Q: The target is a 3-oxoacyl-[acyl-carrier-protein] synthase III family protein from Gammaproteobacteria, possibly one domain of it: MTKTINFGCIGYELGETCINLEDNISLCSDRKSQLFLRTMGFGTYYKTERTLGEIAQKSIEQSLEKSNLSPKDIDLVIYSSSTFGDRHGDAIDKEIARCLTNVGLEKVYPLGVYLSQCNNFFAALDIATQYIHSGRHQTILMVFTDRVLDESTRFKNLAINSDAAASCVLSTRSDLGLPLTVSGQNIKTHLTDADMINPNDNSLDKSIHDRYLTGISSVFGQMLTENKVTVNDINQVICHNFSYSALRQIATAININESLIFKENIQRFGHAYTCDTLINLNDYMNKSDINHEGQKVGVISTGLYFWGSALFTVKKEK

The starting design is a 64-residue minibinder: MKDKYVTLEIDDQGSLVVVLRDKDGEEILSLVVDPEKVDKEILKEWEELDLDEDDFISFHLGMI

Computed backbone of the complex, before any changes:
Amino acid sequence: MTKTINFGCIGYELGETCINLEDNISLCSDRKSQLFLRTMGFGTYYKTERTLGEIAQKSIEQSLEKSNLSPKDIDLVIYSSSTFGDRHGDAIDKEIARCLTNVGLEKVYPLGVYLSQCNNFFAALDIATQYIHSGRHQTILMVFTDRVLDESTRFKNLAINSDAAASCVLSTRSDLGLPLTVSGQNIKTHLTDADMINPNDNSLDKSIHDRYLTGISSVFGQMLTENKVTVNDINQVICHNFSYSALRQIATAININESLIFKENIQRFGHAYTCDTLINLNDYMNKSDINHEGQKVGVISTGLYFWGSALFTVKKEK
Amino acid sequence: MKDKYVTLEIDDQGSLVVVLRDKDGEEILSLVVDPEKVDKEILKEWEELDLDEDDFISFHLGMI
Repeated sequence: MTKTINFGCIGYELGETCINLEDNISLCSDRKSQLFLRTMGFGTYYKTERTLGEIAQKSIEQSLEKSNLSPKDIDLVIYSSSTFGDRHGDAIDKEIARCLTNVGLEKVYPLGVYLSQCNNFFAALDIATQYIHSGRHQTILMVFTDRVLDESTRFKNLAINSDAAASCVLSTRSDLGLPLTVSGQNIKTHLTDADMINPNDNSLDKSIHDRYLTGISSVFGQMLTENKVTVNDINQVICHNFSYSALRQIATAININESLIFKENIQRFGHAYTCDTLINLNDYMNKSDINHEGQKVGVISTGLYFWGSALFTVKKEK
Repeated sequence: MKDKYVTLEIDDQGSLVVVLRDKDGEEILSLVVDPEKVDKEILKEWEELDLDEDDFISFHLGMI
């Protein structure tokens, strides 16, 4: 029926400066927020002085280096940011053009995805899989690039934010060295929550909190149903680098033991907008002490009122 | 008499948690904390800040 979509070649670039949370905790003047940040599993974060296009370029270079992937193998680029549109430097389209030219993708059409907050990955994935299923494109590169634009917002929403870019490749080609297949991708939103959320306020109404968790259980449940699997079939869950407490709430919402959630990067770089789920998936797959063959990895991404999930299955060695 | 209070506990999964309880001792909400970051000064701060249900709800998801 539909062609198998292969996934991999994850590249990423963190900001060049590693900063200990304790060295800059004063950026957060609220004592309750400081207490939360100090006690919830965070440690260091990464900052860049480079542009969104410059860090995106570095992530793409890694994706192209990881296999026999050539720039000429790429049919479409999806270029994504949730921090896009600052007024620095050249116009945004010129920055994208420079980025793609520098990595040999100057003849590949760039398509933008910007409006789903930290769920931009699944918004982009949904579009990419439709292009592939329609037969219009075979091999798609996606890149996500974000940085803190106003340093006073570094610790906004009780998260530690790092600057990063991440990229990945989807293709129906089996000869590109893509170790995963992706299936059951779905996205959901509850747009009326937008008027109930104040982005300058660290508080959440209980009804928004509950709907957020329901959104997670909804997209994860649909992913399970579409793949004809149950929670007992899932070997690992990848999501954002939220606090230990947030991950406990997510585990409860999807009815898994929290030990199945990858949390090894919370201390290292915290939340990196859309990028942290991709980086976490990459780092999980690079763990050499695990036999990954045939594993089922559930991936979840969210904004405050956007949700996405898909199943990533590790290919068996032939 | 306070209607709600905060305690530090070890939960049934072995994690260190800060628990908001009602006057009957029933758990309202809890937060999983990093035991490597909790010391006597931090414990005093948890007790002094008089955290309420709205604080716990906000701290659960701390994001975006």

How does it sit on the target?

A: Its strands lie against target M40, Y244 and R248, and its first helix runs beside target R31 and L35. Its second helix meets target K32, F36, L158 and H209, and its tail reaches target N157, Y212 and F242. All structures and binding outcomes here are computed, and would need experiments to confirm them.

Q: In which direction does M63→G push binding?

A: Upward, by prediction, so this variant becomes the incumbent, the design to beat. The tail methionine rests against target Y212 and F242. Glycine gives that up but keeps the backbone hydrogen bond to target N157 and adds another to L158, while binder L61 gains contact with target L213, A246 and Q249. Removing the side chain may let the neighbouring backbone settle closer.

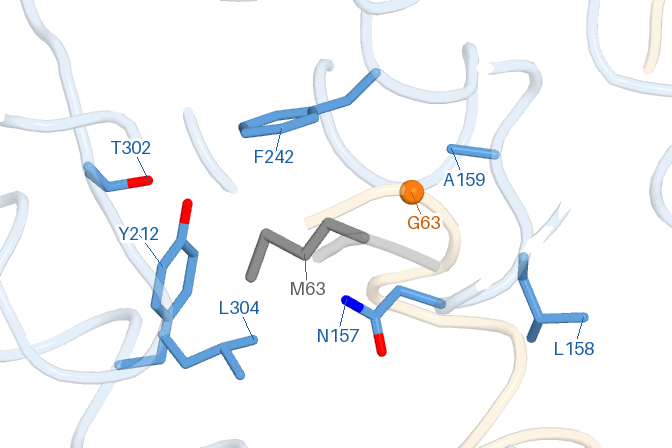
M63→G, with the old side chain in gray, the new residue in orange and target residues, including N157, L158, Y212 and F242, in blue. Throughout, dashed lines are the polar contacts of just the one model drawn; the text follows the consensus of the predictions, so the two can differ.

Q: I'm weighing a variant with D34→N, I57→A and F59→M. Does it bind better or worse than the incumbent?

A: Worse; predicted binding drops. In the loop after the third strand, N34 keeps the backbone bond to target T39 but loses target G41. In the second helix, A57 gives up most of isoleucine's contact with target K206 and H209, and M59 no longer reaches target L158. Lost nonpolar contact is a plausible cause, though no single mutation can be blamed.

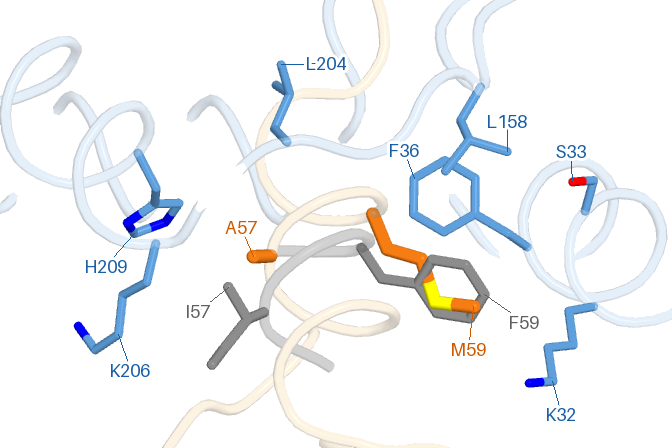
F59→M and I57→A, with target K32, F36, L158, K206 and H209.

Q: How does the V32→D variant bind compared with the incumbent?

A: More weakly, as modelled. Valine on the third strand touches target Y244 and R248. Aspartate forms a salt bridge with R248, but leaves Y244 and sits near the like charge of target E258, while binder S15 loses its hydrogen bond to R248. These costs appear to outweigh the new pairing.

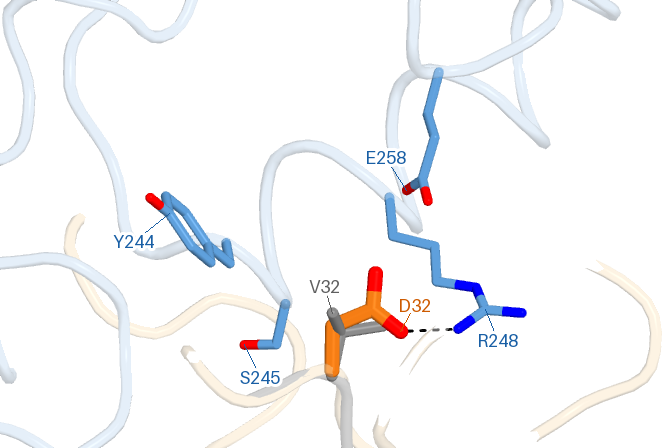
V32→D, with target Y244, S245, R248 and E258.

Q: Any binding penalty from V32→W, I42→T and F59→V together?

A: Yes, a predicted penalty. W32 spreads onto target M40 and G41, but binder S15 again loses target R248. In the first helix, T42 only grazes target L35, which isoleucine leans on. V59 keeps target F36 but trades K32 and L158 for M40. The smaller side chains may cost more than tryptophan adds, or tryptophan may itself disturb its neighbours.

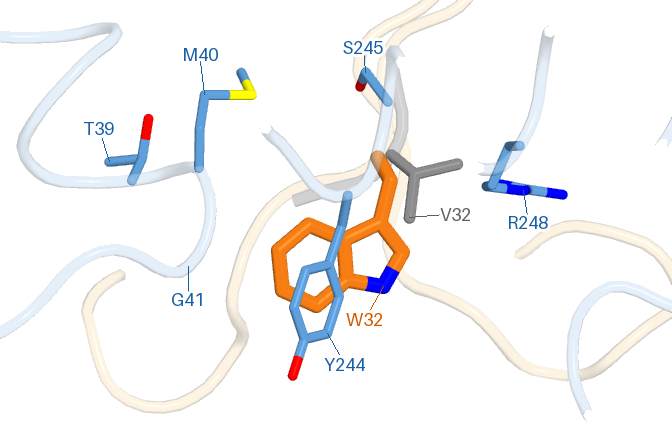
V32→W, with target M40, G41, Y244 and R248.

Q: Is a variant with V32→L, F59→Y and G62→K expected to keep, gain or lose binding?

A: It is expected to lose binding. L32 and Y59 retain their predecessors' side-chain partners. In the tail, K62 reaches target N157, L158 and N202, but glycine's backbone bonding to target S243 disappears, as does the bond from binder G63 to target L158. That makes the tail a suspect, without isolating it.

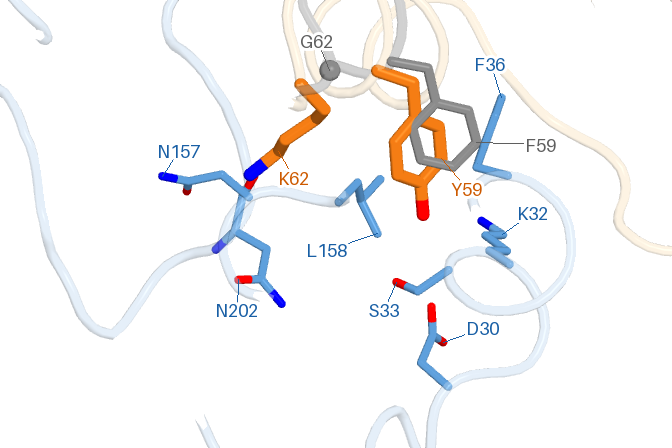
G62→K and F59→Y, with target K32, F36, N157, L158 and N202.

Q: Which way does H60→K move binding?

A: Upward in the prediction, and it joins M63→G in the incumbent. Lysine in the second helix keeps the backbone bond to target A246 and the contact with Q249, while dropping histidine's hydrogen bonds to target H209 and S245. No new contact appears, so the contacts don't explain the gain.

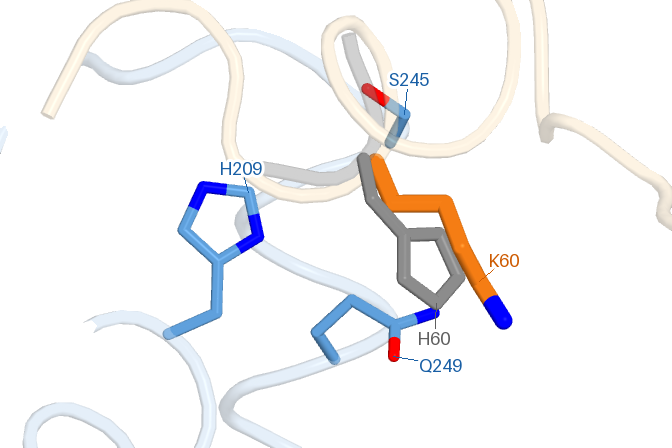
H60→K, with target H209, S245 and Q249.

Q: If I order S15→R, L49→I and G62→L together, should I expect better or worse binding?

A: Far worse; computed binding drops sharply. On the second strand, S15 hydrogen-bonds to target R248 and E258; arginine pairs with E258 but brings positive charge beside R248, whose salt bridge to binder D11 is lost. I49 keeps leucine's contacts in the first helix. L62 touches target F242 but loses the backbone bond to target S243. Disruption at either the strand or the tail could be responsible.

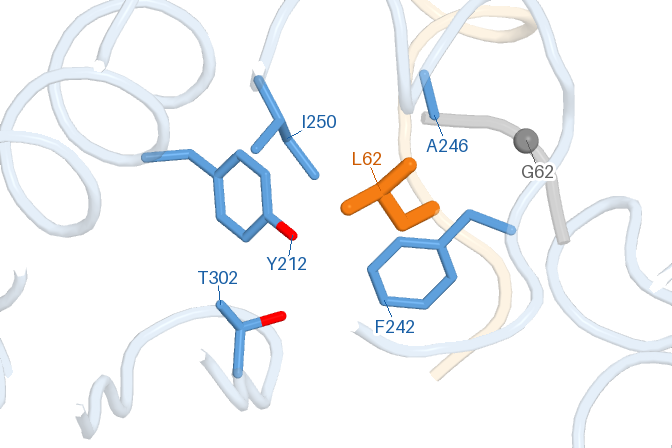
G62→L, with the old binder laid onto the new pose, beside target Y212, F242 and A246.

Q: Describe how the S58→P variant binds relative to the incumbent.

A: It is predicted to bind more weakly. Neither residue makes much contact from this spot in the second helix, but the neighbours suffer: binder F59 loses target K32, binder K60 loses target Q249, and binder L61 loses target L213. Proline restricts the backbone and lacks an amide hydrogen, so it probably distorts this stretch.

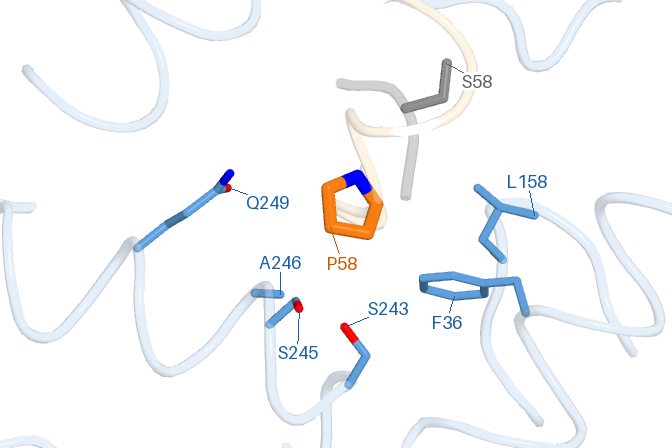
S58→P, with the old binder laid onto the new pose, beside target L158, S243, S245, A246 and Q249.

Q: Does L49→D carry any binding penalty?

A: Yes, a modelled penalty. Leucine in the first helix lies across target R31, K32 and L35. Aspartate makes a salt bridge with R31 but lets go of the others. Despite its positive charge, this patch seems to prefer a nonpolar partner, which the long carbon stems of arginine and lysine can accommodate.

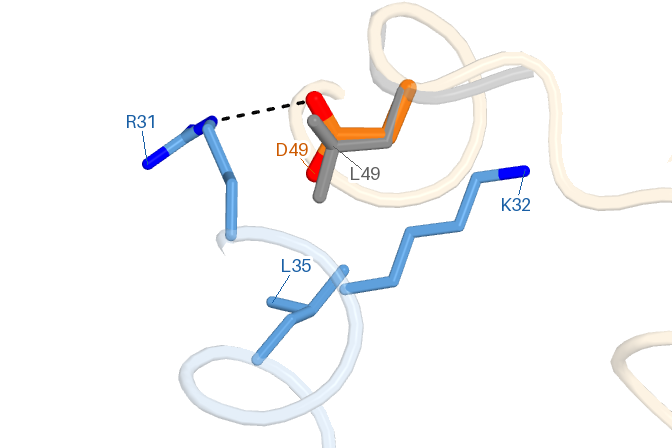
L49→D, with target R31, K32 and L35.

Q: Should S15→P keep, gain or lose binding?

A: It is predicted to lose binding. Proline has no hydroxyl to replace serine's hydrogen bonds to target R248 and E258, and it only brushes them. No other contact changes, which suggests those bonds matter, though proline also tends to suit strands poorly.

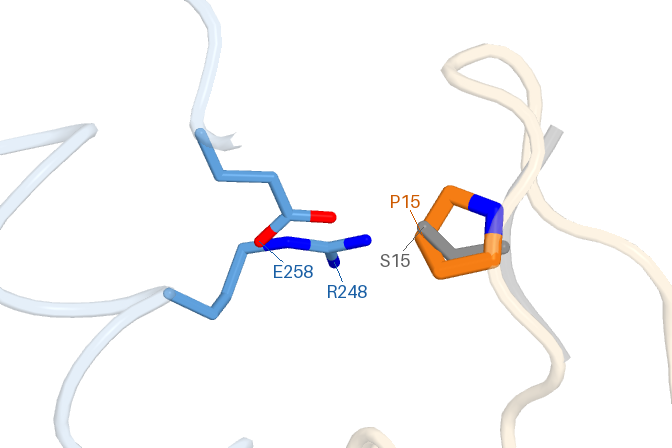
S15→P, with target R248 and E258.

Q: In which direction does S58→R push binding?

A: Nowhere much; predicted binding stays about the same, and the incumbent stands. Serine hardly engages the target, whereas arginine forms a salt bridge with target D30, hydrogen-bonds to S33 and touches N202. The cost of immobilizing a long, charged side chain and stripping its water may cancel those gains.

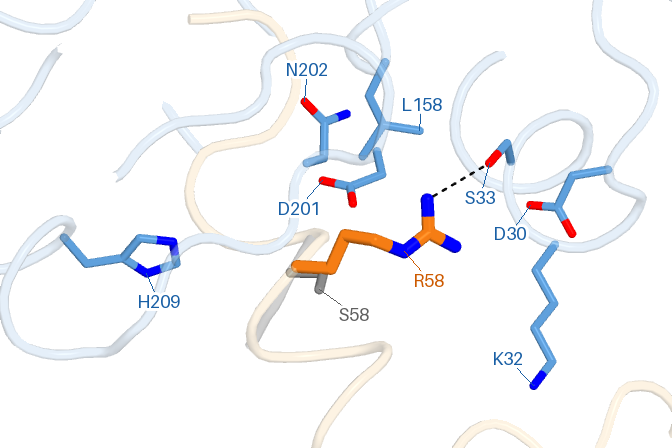
S58→R, with target D30, S33, D201 and N202.

Q: I'm considering G63→Y. Does it bind better or worse than the incumbent?

A: Worse, by prediction. Tyrosine reaches target L204 and L304, but the backbone bonds to target N157 and L158 go, along with binder G62's bond to target S243. Since methionine also trails glycine here, a close backbone fit seems worth more than side-chain bulk.

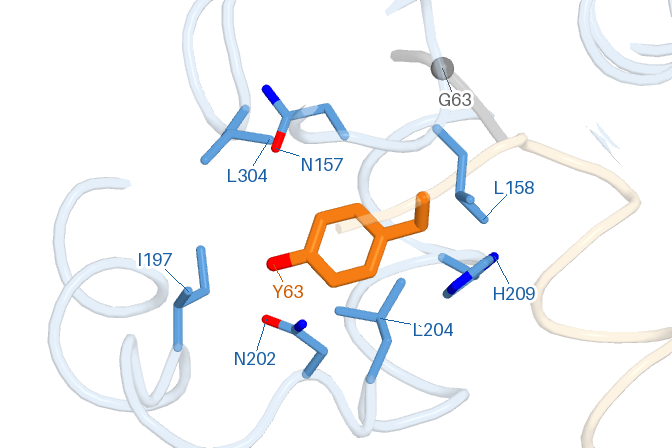
G63→Y, with the old binder laid onto the new pose, beside target N157, L158, L204 and L304.

Q: How does the D34→L variant compare with the incumbent?

A: Its modelled binding is far weaker. The loop aspartate bonds backbone to backbone with target T39 and nestles against target G41 and Y244. Leucine merely rests on T39. Binder D11 and S15 also lose their links to target R248, and S15 its link to E258, so this loop may help position the strands.

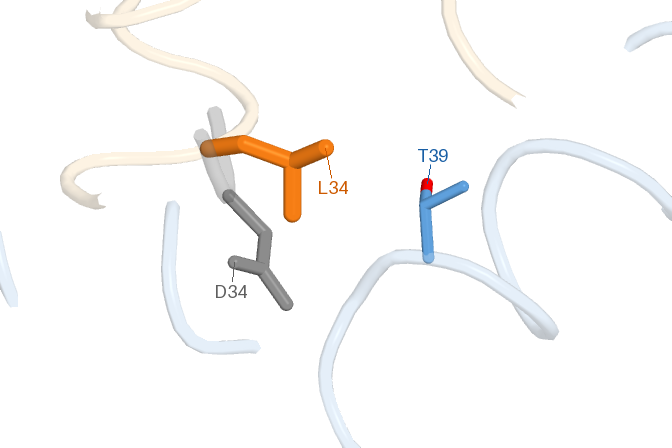
D34→L, with the old binder laid onto the new pose, beside target T39.

Q: Any binding penalty from F59→T?

A: Yes, a large predicted one. Phenylalanine spans target K32, F36 and L158. Threonine loses K32, and its backbone bond shifts from target S245 to S243. Binder L61 also loses target L213, and binder G63 its bond to target L158. The ring probably helps seat both the second helix and the tail.

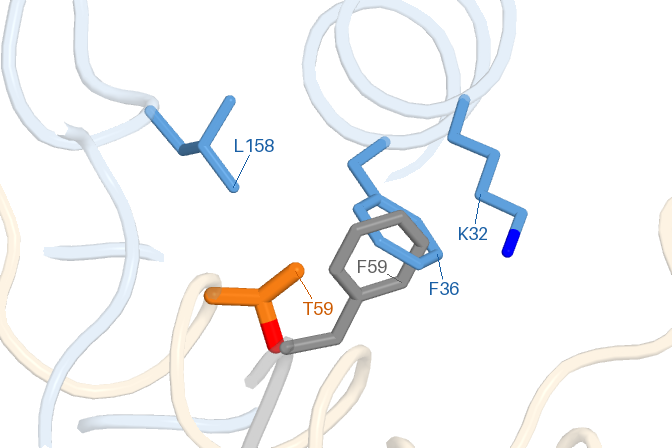
F59→T, with target K32, F36 and L158.

Q: Is a variant with S15→Y, E45→I and I64→W likely to keep, gain or lose binding?

A: It is expected to lose a great deal. Y15 touches target E258 without serine's hydrogen bonds. I45, in the first helix, forfeits glutamate's salt bridge with target R38. At the tail's tip, W64 gains target I197 and I208 but leaves F242, while binder L61 loses target L213, A246 and Q249. Any of these changes could contribute.

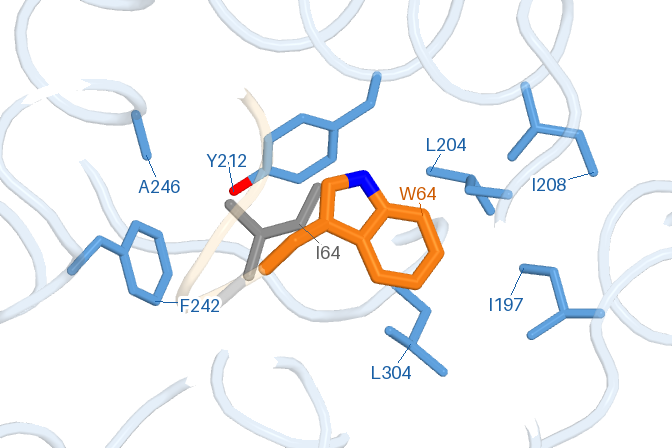
I64→W, with target I197, L204, I208, Y212, F242 and L304.

Q: Which way do W46→Y, I57→Q and S58→R together move binding?

A: Upward, as computed, making this the incumbent. In the first helix, Y46 keeps target L35 and exchanges tryptophan's contact with target M40 for a hydrogen bond to T39. Q57, like isoleucine, only skims the target. R58 now forms salt bridges with target D30 and D201, hydrogen-bonds to S33 and lies against L158 and S203. Because S58→R alone changes little, the gain seems to need at least one of its companions.

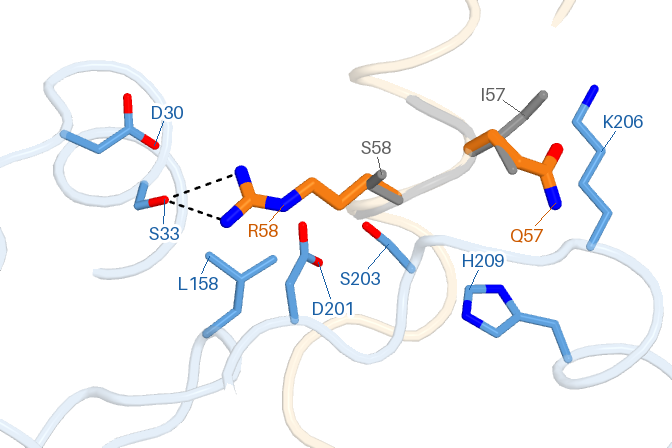
S58→R and I57→Q, with target D30, S33, D201, K206 and H209.

Q: Which design comes out best overall?

A: The one carrying W46→Y, I57→Q, S58→R, H60→K and M63→G. It is predicted to bind far better than the starting design, and its interface is modelled with confidence.

Its sequence is: MKDKYVTLEIDDQGSLVVVLRDKDGEEILSLVVDPEKVDKEILKEYEELDLDEDDFQRFKLGGI

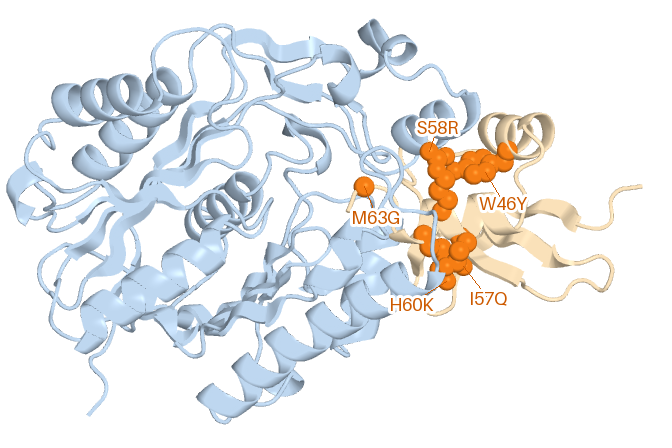
The whole final complex, with the target in pale blue, the binder in pale orange and side chains that differ from the start as orange spheres.

Q: What does this target want from a binder?

A: The predictions favor nonpolar anchors: binder F59 against target K32, F36 and L158, binder L49 across target R31, K32 and L35, and binder V32 beside target Y244. Binder L61 sits among target H209, Y212 and L213, though no variant tests it directly.

They also favor keeping binder D11 and S15 linked to target R248, and binder D34 against target T39. In the tail they prefer glycine at 63, and probably at 62, apparently so the backbone can bond to target N157 and S243. Lysine is preferred to histidine at binder position 60 for no evident reason, and binder Y46, Q57 and R58 are favored as a set.

On the binder, they disfavor proline at 15 or 58, aspartate at 32 or 49, leucine at 34, threonine at 59 and bulk at 63. A new salt bridge alone is no assurance of better predicted binding, especially where it replaces nonpolar contact.